Antibody Fv design against a Thiomonas FHA domain-containing protein

This site on an FHA domain-containing protein from Thiomonas mixes nonpolar side chains with backbone amides and a few charged groups. An antibody has to cover the greasy surface while giving a partner to any polar group it buries. Every structure here, and every gain, loss or unchanged result, is a computational estimate and not a measurement.

Target sequence: MSKILIFLPDAVSHAIALRQPRLHIGRHRHNTIALPDPHVSGVHAVLQQTDGDWWIEDLGSTNGTWLNGKRINASILLPQDTLRIGGCTLRLLPSARENPDKPSRKTNDQFHEALTVPADFGPTDLMRSI

Starting Fv: VH: QVQLQQSDAELVKPGASVKISCKASGYTFNDFFIHWVKQKPEQGLEWIGYIRMSDGKTKYNEKFKGKATLTADKSSSTAYMQLNSLTSEDSAVYFCKMTPEQYWGQGTTLTVSS VL: DIVMTQSQKFMSTSLGNRVSVTCKASQNIFQYVAWFQQKPGQSPKTLIYSGSERQSGVPDRFTGSGSGTDFTLTINNVQSEDLAEYFCQQSVSTPHTFGGGTKLEIK

Predicted structure:
Amino acid sequence: MSKILIFLPDAVSHAIALRQPRLHIGRHRHNTIALPDPHVSGVHAVLQQTDGDWWIEDLGSTNGTWLNGKRINASILLPQDTLRIGGCTLRLLPSARENPDKPSRKTNDQFHEALTVPADFGPTDLMRSI
Amino acid sequence: QVQLQQSDAELVKPGASVKISCKASGYTFNDFFIHWVKQKPEQGLEWIGYIRMSDGKTKYNEKFKGKATLTADKSSSTAYMQLNSLTSEDSAVYFCKMTPEQYWGQGTTLTVSS
Amino acid sequence: DIVMTQSQKFMSTSLGNRVSVTCKASQNIFQYVAWFQQKPGQSPKTLIYSGSERQSGVPDRFTGSGSGTDFTLTINNVQSEDLAEYFCQQSVSTPHTFGGGTKLEIK
């Protein structure tokens, strides 16, 4: 079963199993994935499984949803990606049977390039490298 | 199978320093945290701090700042905790714990004896 | 600091019964509670993390529930090997803090 790793700004990583095909992410306690961070909107984003792929979609958040340092509206989420919501970092941890070989990225990055967020609002601490 | 192997028990004099190791093996994910936890006999657990193995970032319980220093050697997947200026209050069992996968070391008993 | 309170220091039960160990946080910790089992002379063993996630190899008779400030570890069909001390821990805010523990006896 796939999990989402959550790196809170003041704490260590946590893991939540992706037990349902649609998970809400946000600051409110009623979200499936609750992020205790004031820079996170109450209902911030949704993680949704579609055709065997996990997709992340921003739900009109105040501070945006960031994938590999780039602001997105919606995108496929891959195990190598770094997802940032407020001060929290999220990463997909696939099940042991899921091949980490890179699937071809079908993203809305090309679609959203004209809407690139100014660099001064981008993450100052990009998690591109490992 | 993931294992956290801690260094052997230590018997030391007051005022000395000690360095306890915690070696992780069998874990393939390259970004994990090692936490250190103190337990005195018949008492609860106290969190000392953590080190993130990928970049060496640390966080400490304020109670243990100046007492404990956390370091890591990424090439050997080994975390270290140095305890300074030992007193009898430092006599305890010290555990390391990994996250996000929740594995515990076997514990290292420290006895500080005059 | 977030105080984690386990109000019951000792609990007694019989084999096969259901037991609930409670833990209260001094402030909202969302779902970010973990539960550990510790037997004398042993290291702790993680049972539950992130509120209700069961660690690999833990029997499904152990369940975690609650969110916010009130959390429960439920042990169904108590077995003799469940004789241990049980601790909760929060990891939302540093310092990460533990409850004082609950010792389970089987009579």
């Amino acid at each position: 079963m796939s999990k989402i790793l959550i790196f809170l700004p003041d704490a260590v990583s946590h893991a939540i199993a992706l037990r349902q095909p649609r998970l809400h992410i946000g600051r409110h306690r009623h979200n499936t994935i609750a992020l205790p961070d004031p820079h996170v909107s109450g209902v911030h984003a949704v993680l949704q499984q579609t055709d065997g792929d996990w997709w992340i979609e921003d739900l009109g958040s105040t501070n945006g949803t960031w994938l590999n340092g780039k602001r997105i509206n919606a995108s496929i989420l891959l195990p190598q990606d770094t997802l940032r919501i407020g001060g929290c970092t999220l990463r997909l941890l696939p099940s042991a049977r899921e091949n980490p070989d890179k699937p071809s990225r079908k993203t809305n990055d090309q679609f959203h390039e004209a809407l690139t967020v100014p660099a001064d609002f981008g993450p100052t601490d990009l998690m591109r490298s490992i | 199978q993931v294992q956290l192997q801690q260094s052997d028990a230590e018997l030391v004099k007051p005022g000395a320093s000690v360095k306890i190791s915690c070696k992780a093996s069998g874990y393939t994910f390259n970004d994990f945290f090692i936490h250190w936890v103190k337990q005195k006999p018949e008492q609860g657990l106290e969190w000392i701090g953590y080190i993130r193995m990928s970049d060496g970032k640390t966080k400490y319980n304020e109670k243990f700042k100046g007492k404990a220093t956390l370091t890591a050697d990424k090439s050997s997947s080994t975390a270290y905790m140095q305890l300074n200026s030992l007193t009898s209050e430092d006599s305890a069992v010290y555990f390391c714990k990994m996250t996000p996968e929740q594995y515990w070391g076997q514990g290292t008993t420290l006895t500080v004896s005059s | 600091d977030i105080v984690m309170t386990q109000s019951q220091k000792f609990m007694s039960t019989s084999l096969g019964n259901r037991v609930s160990v409670t833990c209260k946080a001094s402030q909202n910790i969302f779902q970010y509670v973990a539960w550990f089992q510790q037997k004398p002379g042993q290291s702790p063993k993680t049972l539950i993390y992130s509120g209700s996630e069961r660690q690999s190899g833990v029997p499904d008779r152990f369940t975690g529930s609650g969110s916010g400030t009130d959390f429960t570890l439920t042990i169904n069909n108590v077995q003799s090997e469940d004789l241990a001390e049980y601790f909760c821990q929060q990891s939302v805010s540093t310092p990460h803090t533990f409850g004082g523990g609950t010792k389970l006896e089987i009579k």

Residues are numbered sequentially along each chain, not by an antibody scheme, and binder residues are marked heavy or light. At the start, the heavy chain gathers around target F7, V12 and S13, while the light chain follows the target strand from H14 to A17 and reaches P36. Each design is compared with the parent sequence, meaning the best one up to that point.

Design 1. Light F30->G + Y32->F + S91->E gives a predicted gain. Light Y32 lay against target H14 and P36 and hydrogen-bonded to the A34 backbone. Without the hydroxyl, the ring also reaches target I6, L8 and L35, a nonpolar patch that should suit phenylalanine, and light Q31 takes over the bond to A34. Light G30 gives up most of the old contact with target P36, while light E91 keeps the main-chain hydrogen bond to target H14. No swap can be credited alone, and all three enter the parent sequence.

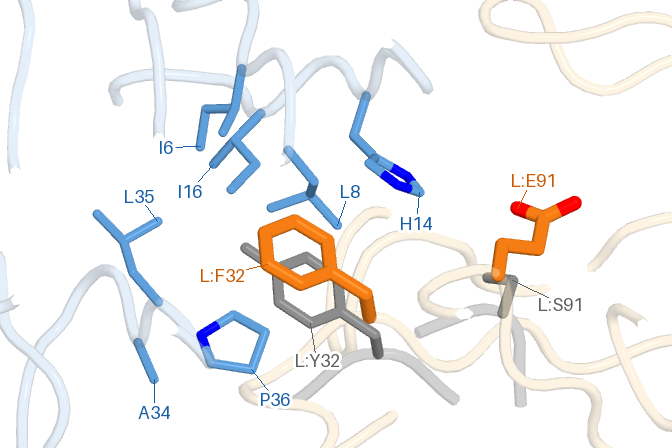
Light Y32->F and S91->E with target I6, L8, H14, A34, L35 and P36; old side chains are gray, new ones orange and target residues blue. Here and below, any dashes link polar atoms that lie close in one sampled model; the text goes by what most predictions agree on, which may be fewer bonds.

Design 2. With light S50->N, the predicted effect is neutral. In CDR-L2, asparagine does what serine did, hydrogen-bonding to the target A15 backbone and resting against I16. Light E91 adds contact with target H14, but light E53 loses its bond to the target A17 backbone. Either small polar residue seems adequate, and the parent sequence stays.

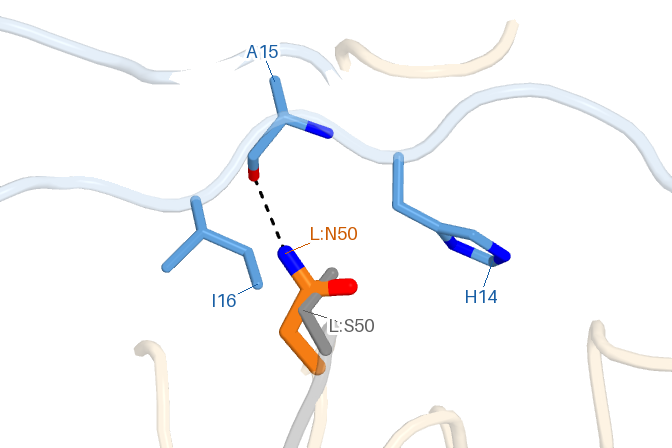
Light S50->N beside target H14, A15 and I16.

Design 3. Light F32->T brings a large predicted loss. No reliable binding arrangement emerges, so there are no new contacts to inspect. The parent's ring spans target I6, L8, H14, L35 and P36, and a short, branched, partly polar side chain probably cannot fill that space. This single swap shows how much the model depends on the position, and light F32 is retained.

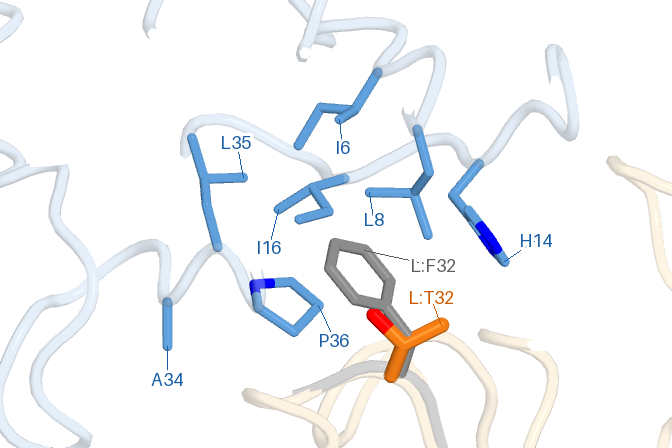
Light F32->T, laid onto the parent's pose, among target I6, L8, H14, L35 and P36.

Design 4. For heavy F33->H + light F32->L + light R54->A, the predicted effect is strongly negative. The model cannot place this Fv with confidence. Two phenylalanines go at once: heavy F33 over target A11, V12 and S13, and light F32 in its nonpolar patch. Histidine is more polar and leucine lacks the flat ring, so either could be responsible. Light R54 only grazed target R19 and seems a less likely cause. None of the swaps is kept.

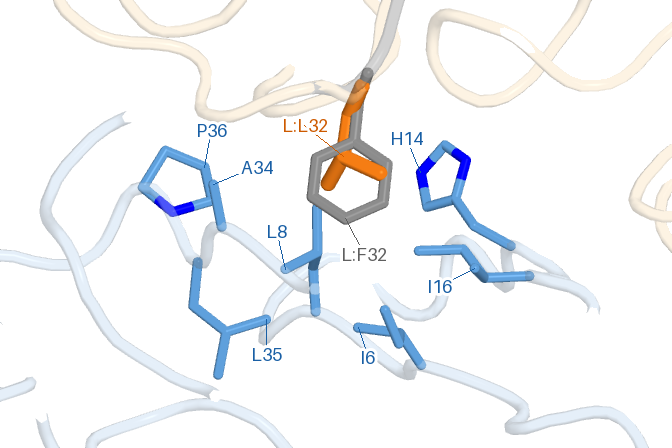
Light F32->L with target I6, L8, H14, L35 and P36.

Design 5. Heavy H35->I produces a predicted gain. In the parent sequence, this CDR-H1 histidine has no consistent contact with the target, whereas isoleucine sits against target V12. Heavy T99 now meets V12 too, and light H96 meets target A11. Replacing a polar ring with a branched hydrocarbon plausibly gives the valine a snugger, more nonpolar enclosure. Heavy I35 joins the parent sequence.

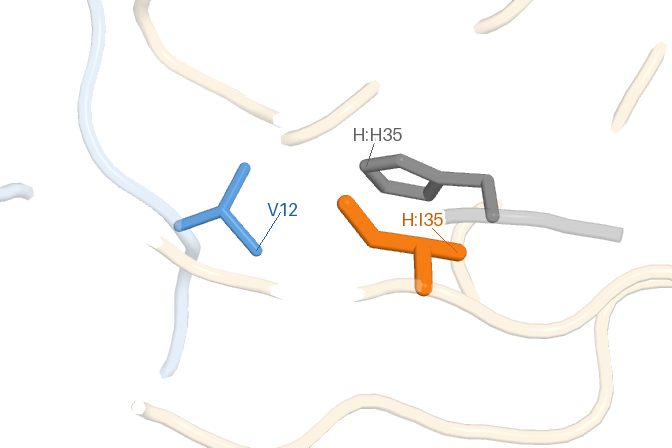
Heavy H35->I next to target V12.

Design 6. A large predicted loss follows heavy S54->N + light E53->I. Neither residue at heavy 54 makes lasting contact with the target. Light E53, however, lay along target I16 and A17, hydrogen-bonded to the A17 backbone and formed a salt bridge with R19. Isoleucine keeps only the I16 contact. The missing polar interactions are the likelier cause, though the swaps are not separated, and both are dropped.

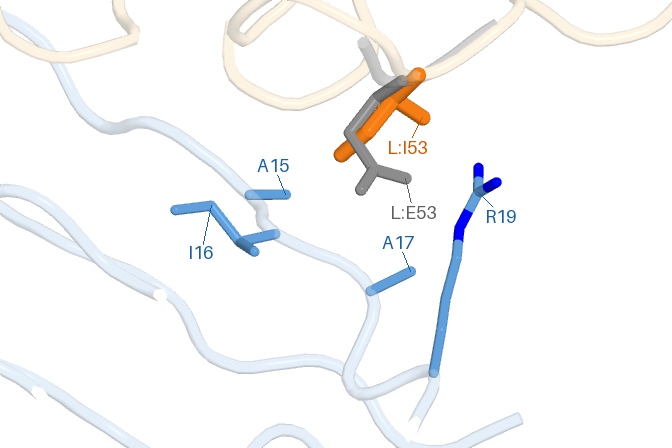
Light E53->I with target A15, I16, A17 and R19.

Design 7. Light S50->N, now in the parent sequence carrying heavy I35, leaves predicted binding essentially unchanged. Asparagine keeps the bond to the target A15 backbone and adds contact with I16, while light Q31 loses its own contact with I16. Heavy P100 shifts from target S13 toward H14 and A15. Contacts appear to be traded with no net benefit, and light S50 remains.

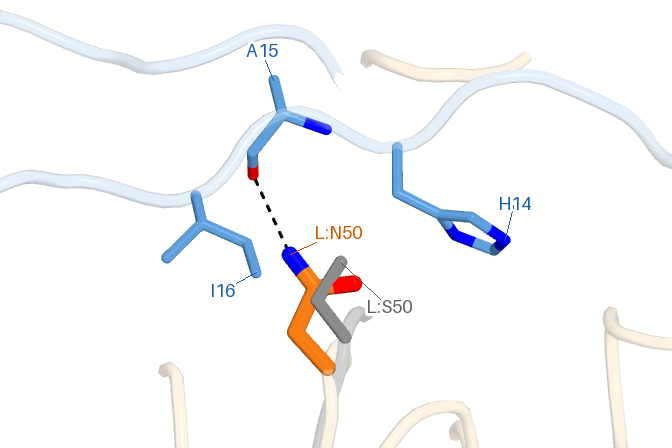
Light S50->N with target H14, A15 and I16.

Design 8. The predicted effect of heavy F33->L + light G30->Y is strongly negative. No dependable complex forms in the model. Heavy F33 covered target F7, V12 and S13, and leucine may be too small to span them. Tyrosine also adds bulk where light G30 sat close to target A34 and P36. The starting Fv accommodated a ring at light 30, which casts more suspicion on the heavy swap without proving it responsible. The parent sequence stands.

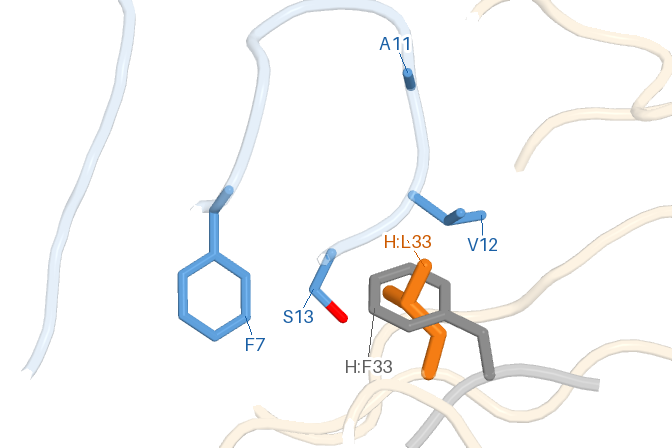
Heavy F33->L with target F7, A11, V12 and S13.

Design 9. Light Q31->Y + E53->S results in a large predicted loss. The placement of the Fv becomes uncertain. Light Q31 touched target I16 and hydrogen-bonded to the A34 backbone, a geometry that a rigid tyrosine may not reproduce. Serine at light 53 is short and uncharged, so it cannot replace the salt bridge to target R19. Polar contacts in both CDR-L1 and CDR-L2 are at stake, their shares are unknown, and neither swap is adopted.

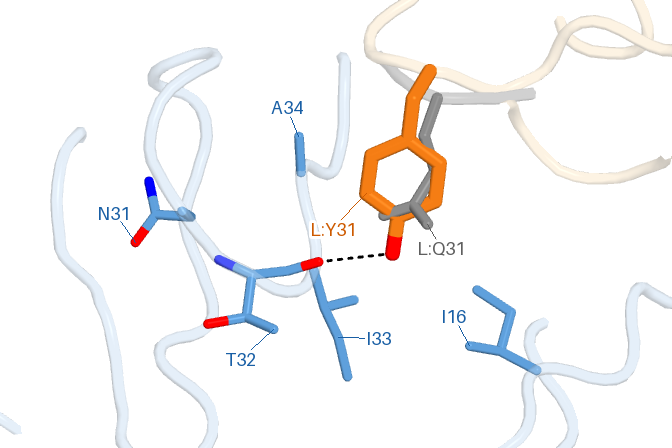
Light Q31->Y near target I16, N31, T32, I33 and A34.

Design 10. Heavy Y50->L gives a predicted loss. The CDR-H2 tyrosine lay against target A11 and V12. With leucine the Fv shifts, and heavy L50, F33 and K59 meet target F121, near the C-terminus. Meanwhile heavy F33 leaves target F7 and S13, and heavy I35 leaves V12. The larger aromatic side chain seems to keep the heavy chain seated on this loop, and the new contacts do not compensate. Heavy Y50 is kept.

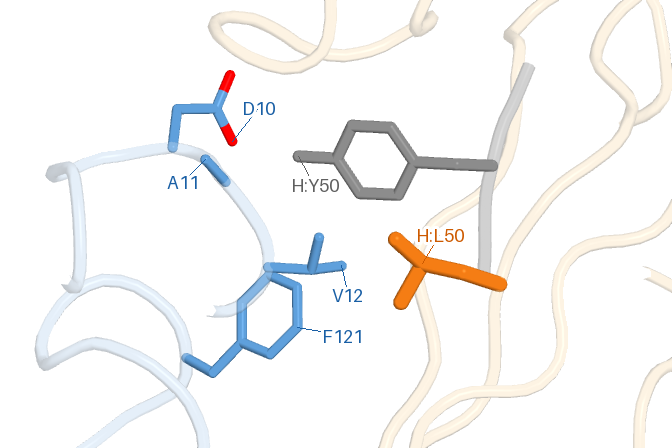
Heavy Y50->L with target D10, A11, V12 and F121.

Design 11. Combining heavy D31->S + heavy F33->L + light F32->N has a strongly negative predicted effect. The model finds no convincing way to dock it. Heavy D31 only brushed target F7, but the other swaps remove the rings covering the V12 region and the patch around target I6, L8 and L35. A small polar amide is a poor match for that patch, consistent with the threonine result in design 3. The individual costs cannot be separated, and the parent sequence is unchanged.

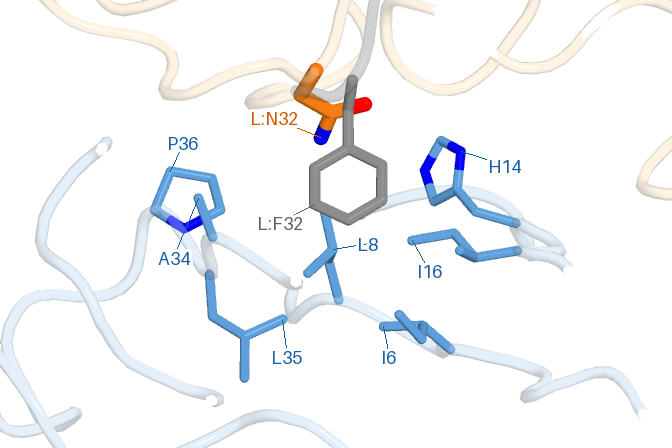
Light F32->N, laid onto the parent's pose, with target I6, L8, H14, L35 and P36.

Design 12. Heavy N30->R + light E53->T leads to a large predicted loss. Heavy R30 reaches target H112, where asparagine had no regular partner. Light T53 keeps the contact and backbone bond with target A17 but loses I16 and the R19 salt bridge. Heavy F33, I35 and Y50 also lose contact with target F7, V12 and A11, respectively. Either swap might loosen the fit, and preserving the A17 bond is not enough here. Both are discarded.

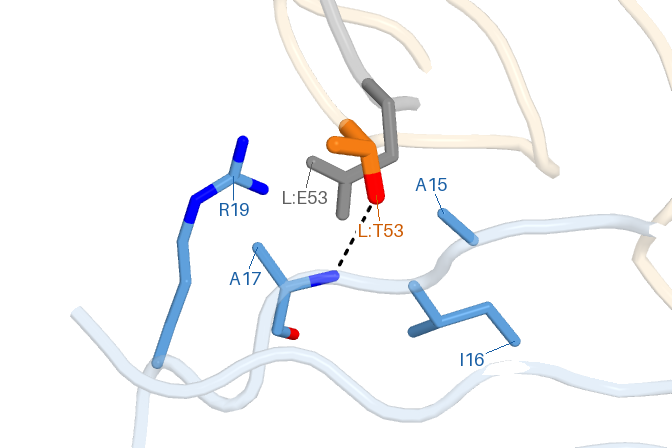
Light E53->T beside target A15, I16, A17 and R19.

Design 13. With heavy S54->R + P100->V, the predicted effect is negative. Heavy R54 hydrogen-bonds to the target V117 backbone and touches A119, both outside the main site. In CDR-H3, heavy V100 keeps proline's contact with target S13 but loses L5, and heavy F33 and I35 give up contacts around target V12. Proline may hold the loop in a useful shape, or arginine may draw the heavy chain away. Neither swap carries forward.

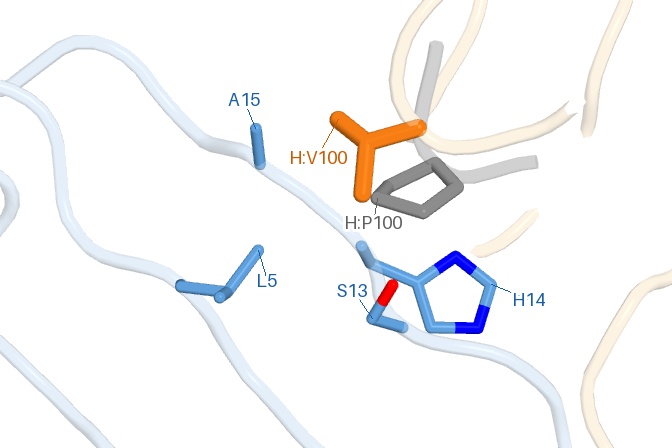
Heavy P100->V with target L5, S13, H14 and A15.

Design 14. Light I29->V + E53->G shows a predicted loss. Either residue at light 29 makes only marginal contact with target P36. Light G53 loses the glutamate's interactions with target I16 and A17 and merely skims R19, which probably accounts for the decline. The loss is smaller than in the other designs that replace light E53. The contacts do not explain why, and the accompanying swaps differ each time. The parent sequence is retained.

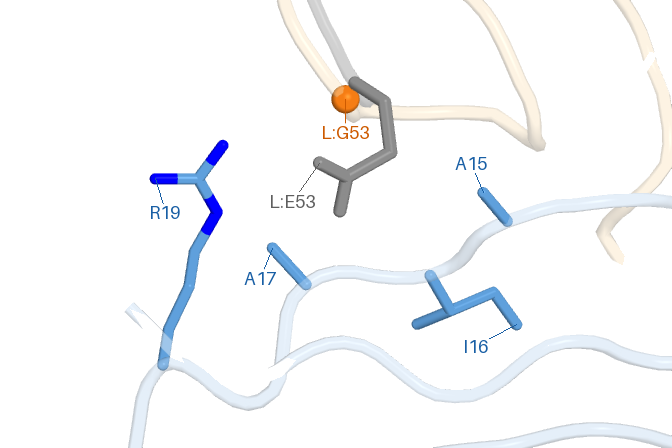
Light E53->G with target A15, I16, A17 and R19.

Design 15. Light E91->K causes a large predicted loss. No trustworthy complex is obtained. The CDR-L3 glutamate touched target V12 and hydrogen-bonded to H14 through its own main chain. Lysine could in principle make that bond, as serine did at the start, so the side chain is the probable problem. Its length or positive charge may be poorly tolerated beside the valine and histidine. Light E91 stays.

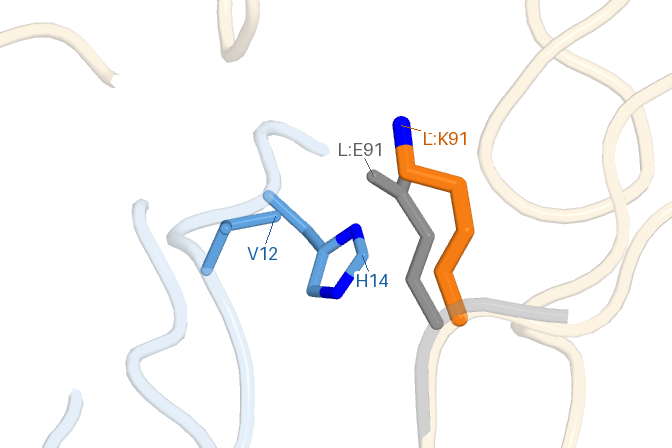
Light E91->K next to target V12 and H14.

Design 16. Heavy T99->A + light S50->N yields a predicted gain. Heavy A99 keeps the contact with target V12 without bringing a hydroxyl near it, and neighboring heavy P100 moves from target S13 to H14 and A15. Light N50 retains the bond to the target A15 backbone, touches I16 and adds a hydrogen bond to H14. Since light S50->N alone was neutral in this same parent sequence, the gain probably comes from the alanine or from the two together. Both swaps are kept.

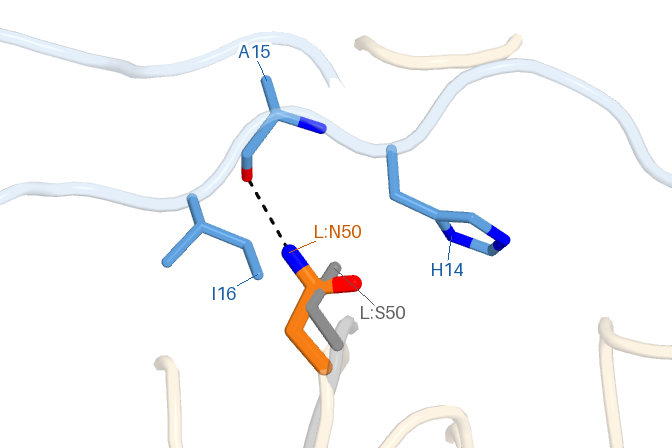
Light S50->N with target H14, A15 and I16.

Design 16 is the best overall, with a large predicted gain over the start and a confidently modelled interface. It carries heavy H35->I + T99->A and light F30->G + Y32->F + S50->N + S91->E.

Final Fv: VH: QVQLQQSDAELVKPGASVKISCKASGYTFNDFFIIWVKQKPEQGLEWIGYIRMSDGKTKYNEKFKGKATLTADKSSSTAYMQLNSLTSEDSAVYFCKMAPEQYWGQGTTLTVSS VL: DIVMTQSQKFMSTSLGNRVSVTCKASQNIGQFVAWFQQKPGQSPKTLIYNGSERQSGVPDRFTGSGSGTDFTLTINNVQSEDLAEYFCQQEVSTPHTFGGGTKLEIK

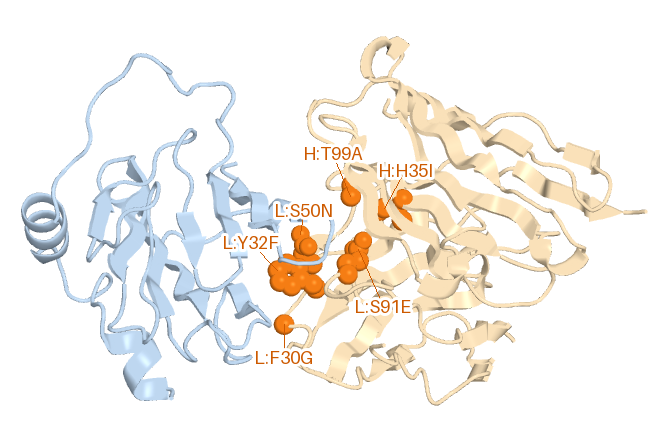
The whole final complex, with the target pale blue, the binder pale orange and side chains that differ from the start as orange spheres.

The predictions favor a binder that covers two nonpolar regions of this target. The patch formed by target I6, L8, H14, I16, L35 and P36 is best served by phenylalanine at light 32. Target V12 and its neighbors favor aromatic rings at heavy 33 and 50, isoleucine at heavy 35 and probably a small nonpolar residue at heavy 99, with heavy P100 alongside. The evidence is firmest for light 32 and heavy 35 and 50, each tested alone.

The target's backbone takes polar partners: light Q31 for A34, serine or asparagine at light 50 for A15, and light E53 for A17. Every design replacing that glutamate gives a predicted loss, though always with another swap, and its salt bridge to target R19 is not seen in the final model. Light E91 sits against target H14, and heavy K59 pairs with target D10.

The predictions argue against shrinking the aromatic side chains at light 32 and heavy 33 and 50, against lysine at light 91, and against trading contacts around target V12 for new ones near the target's C-terminus.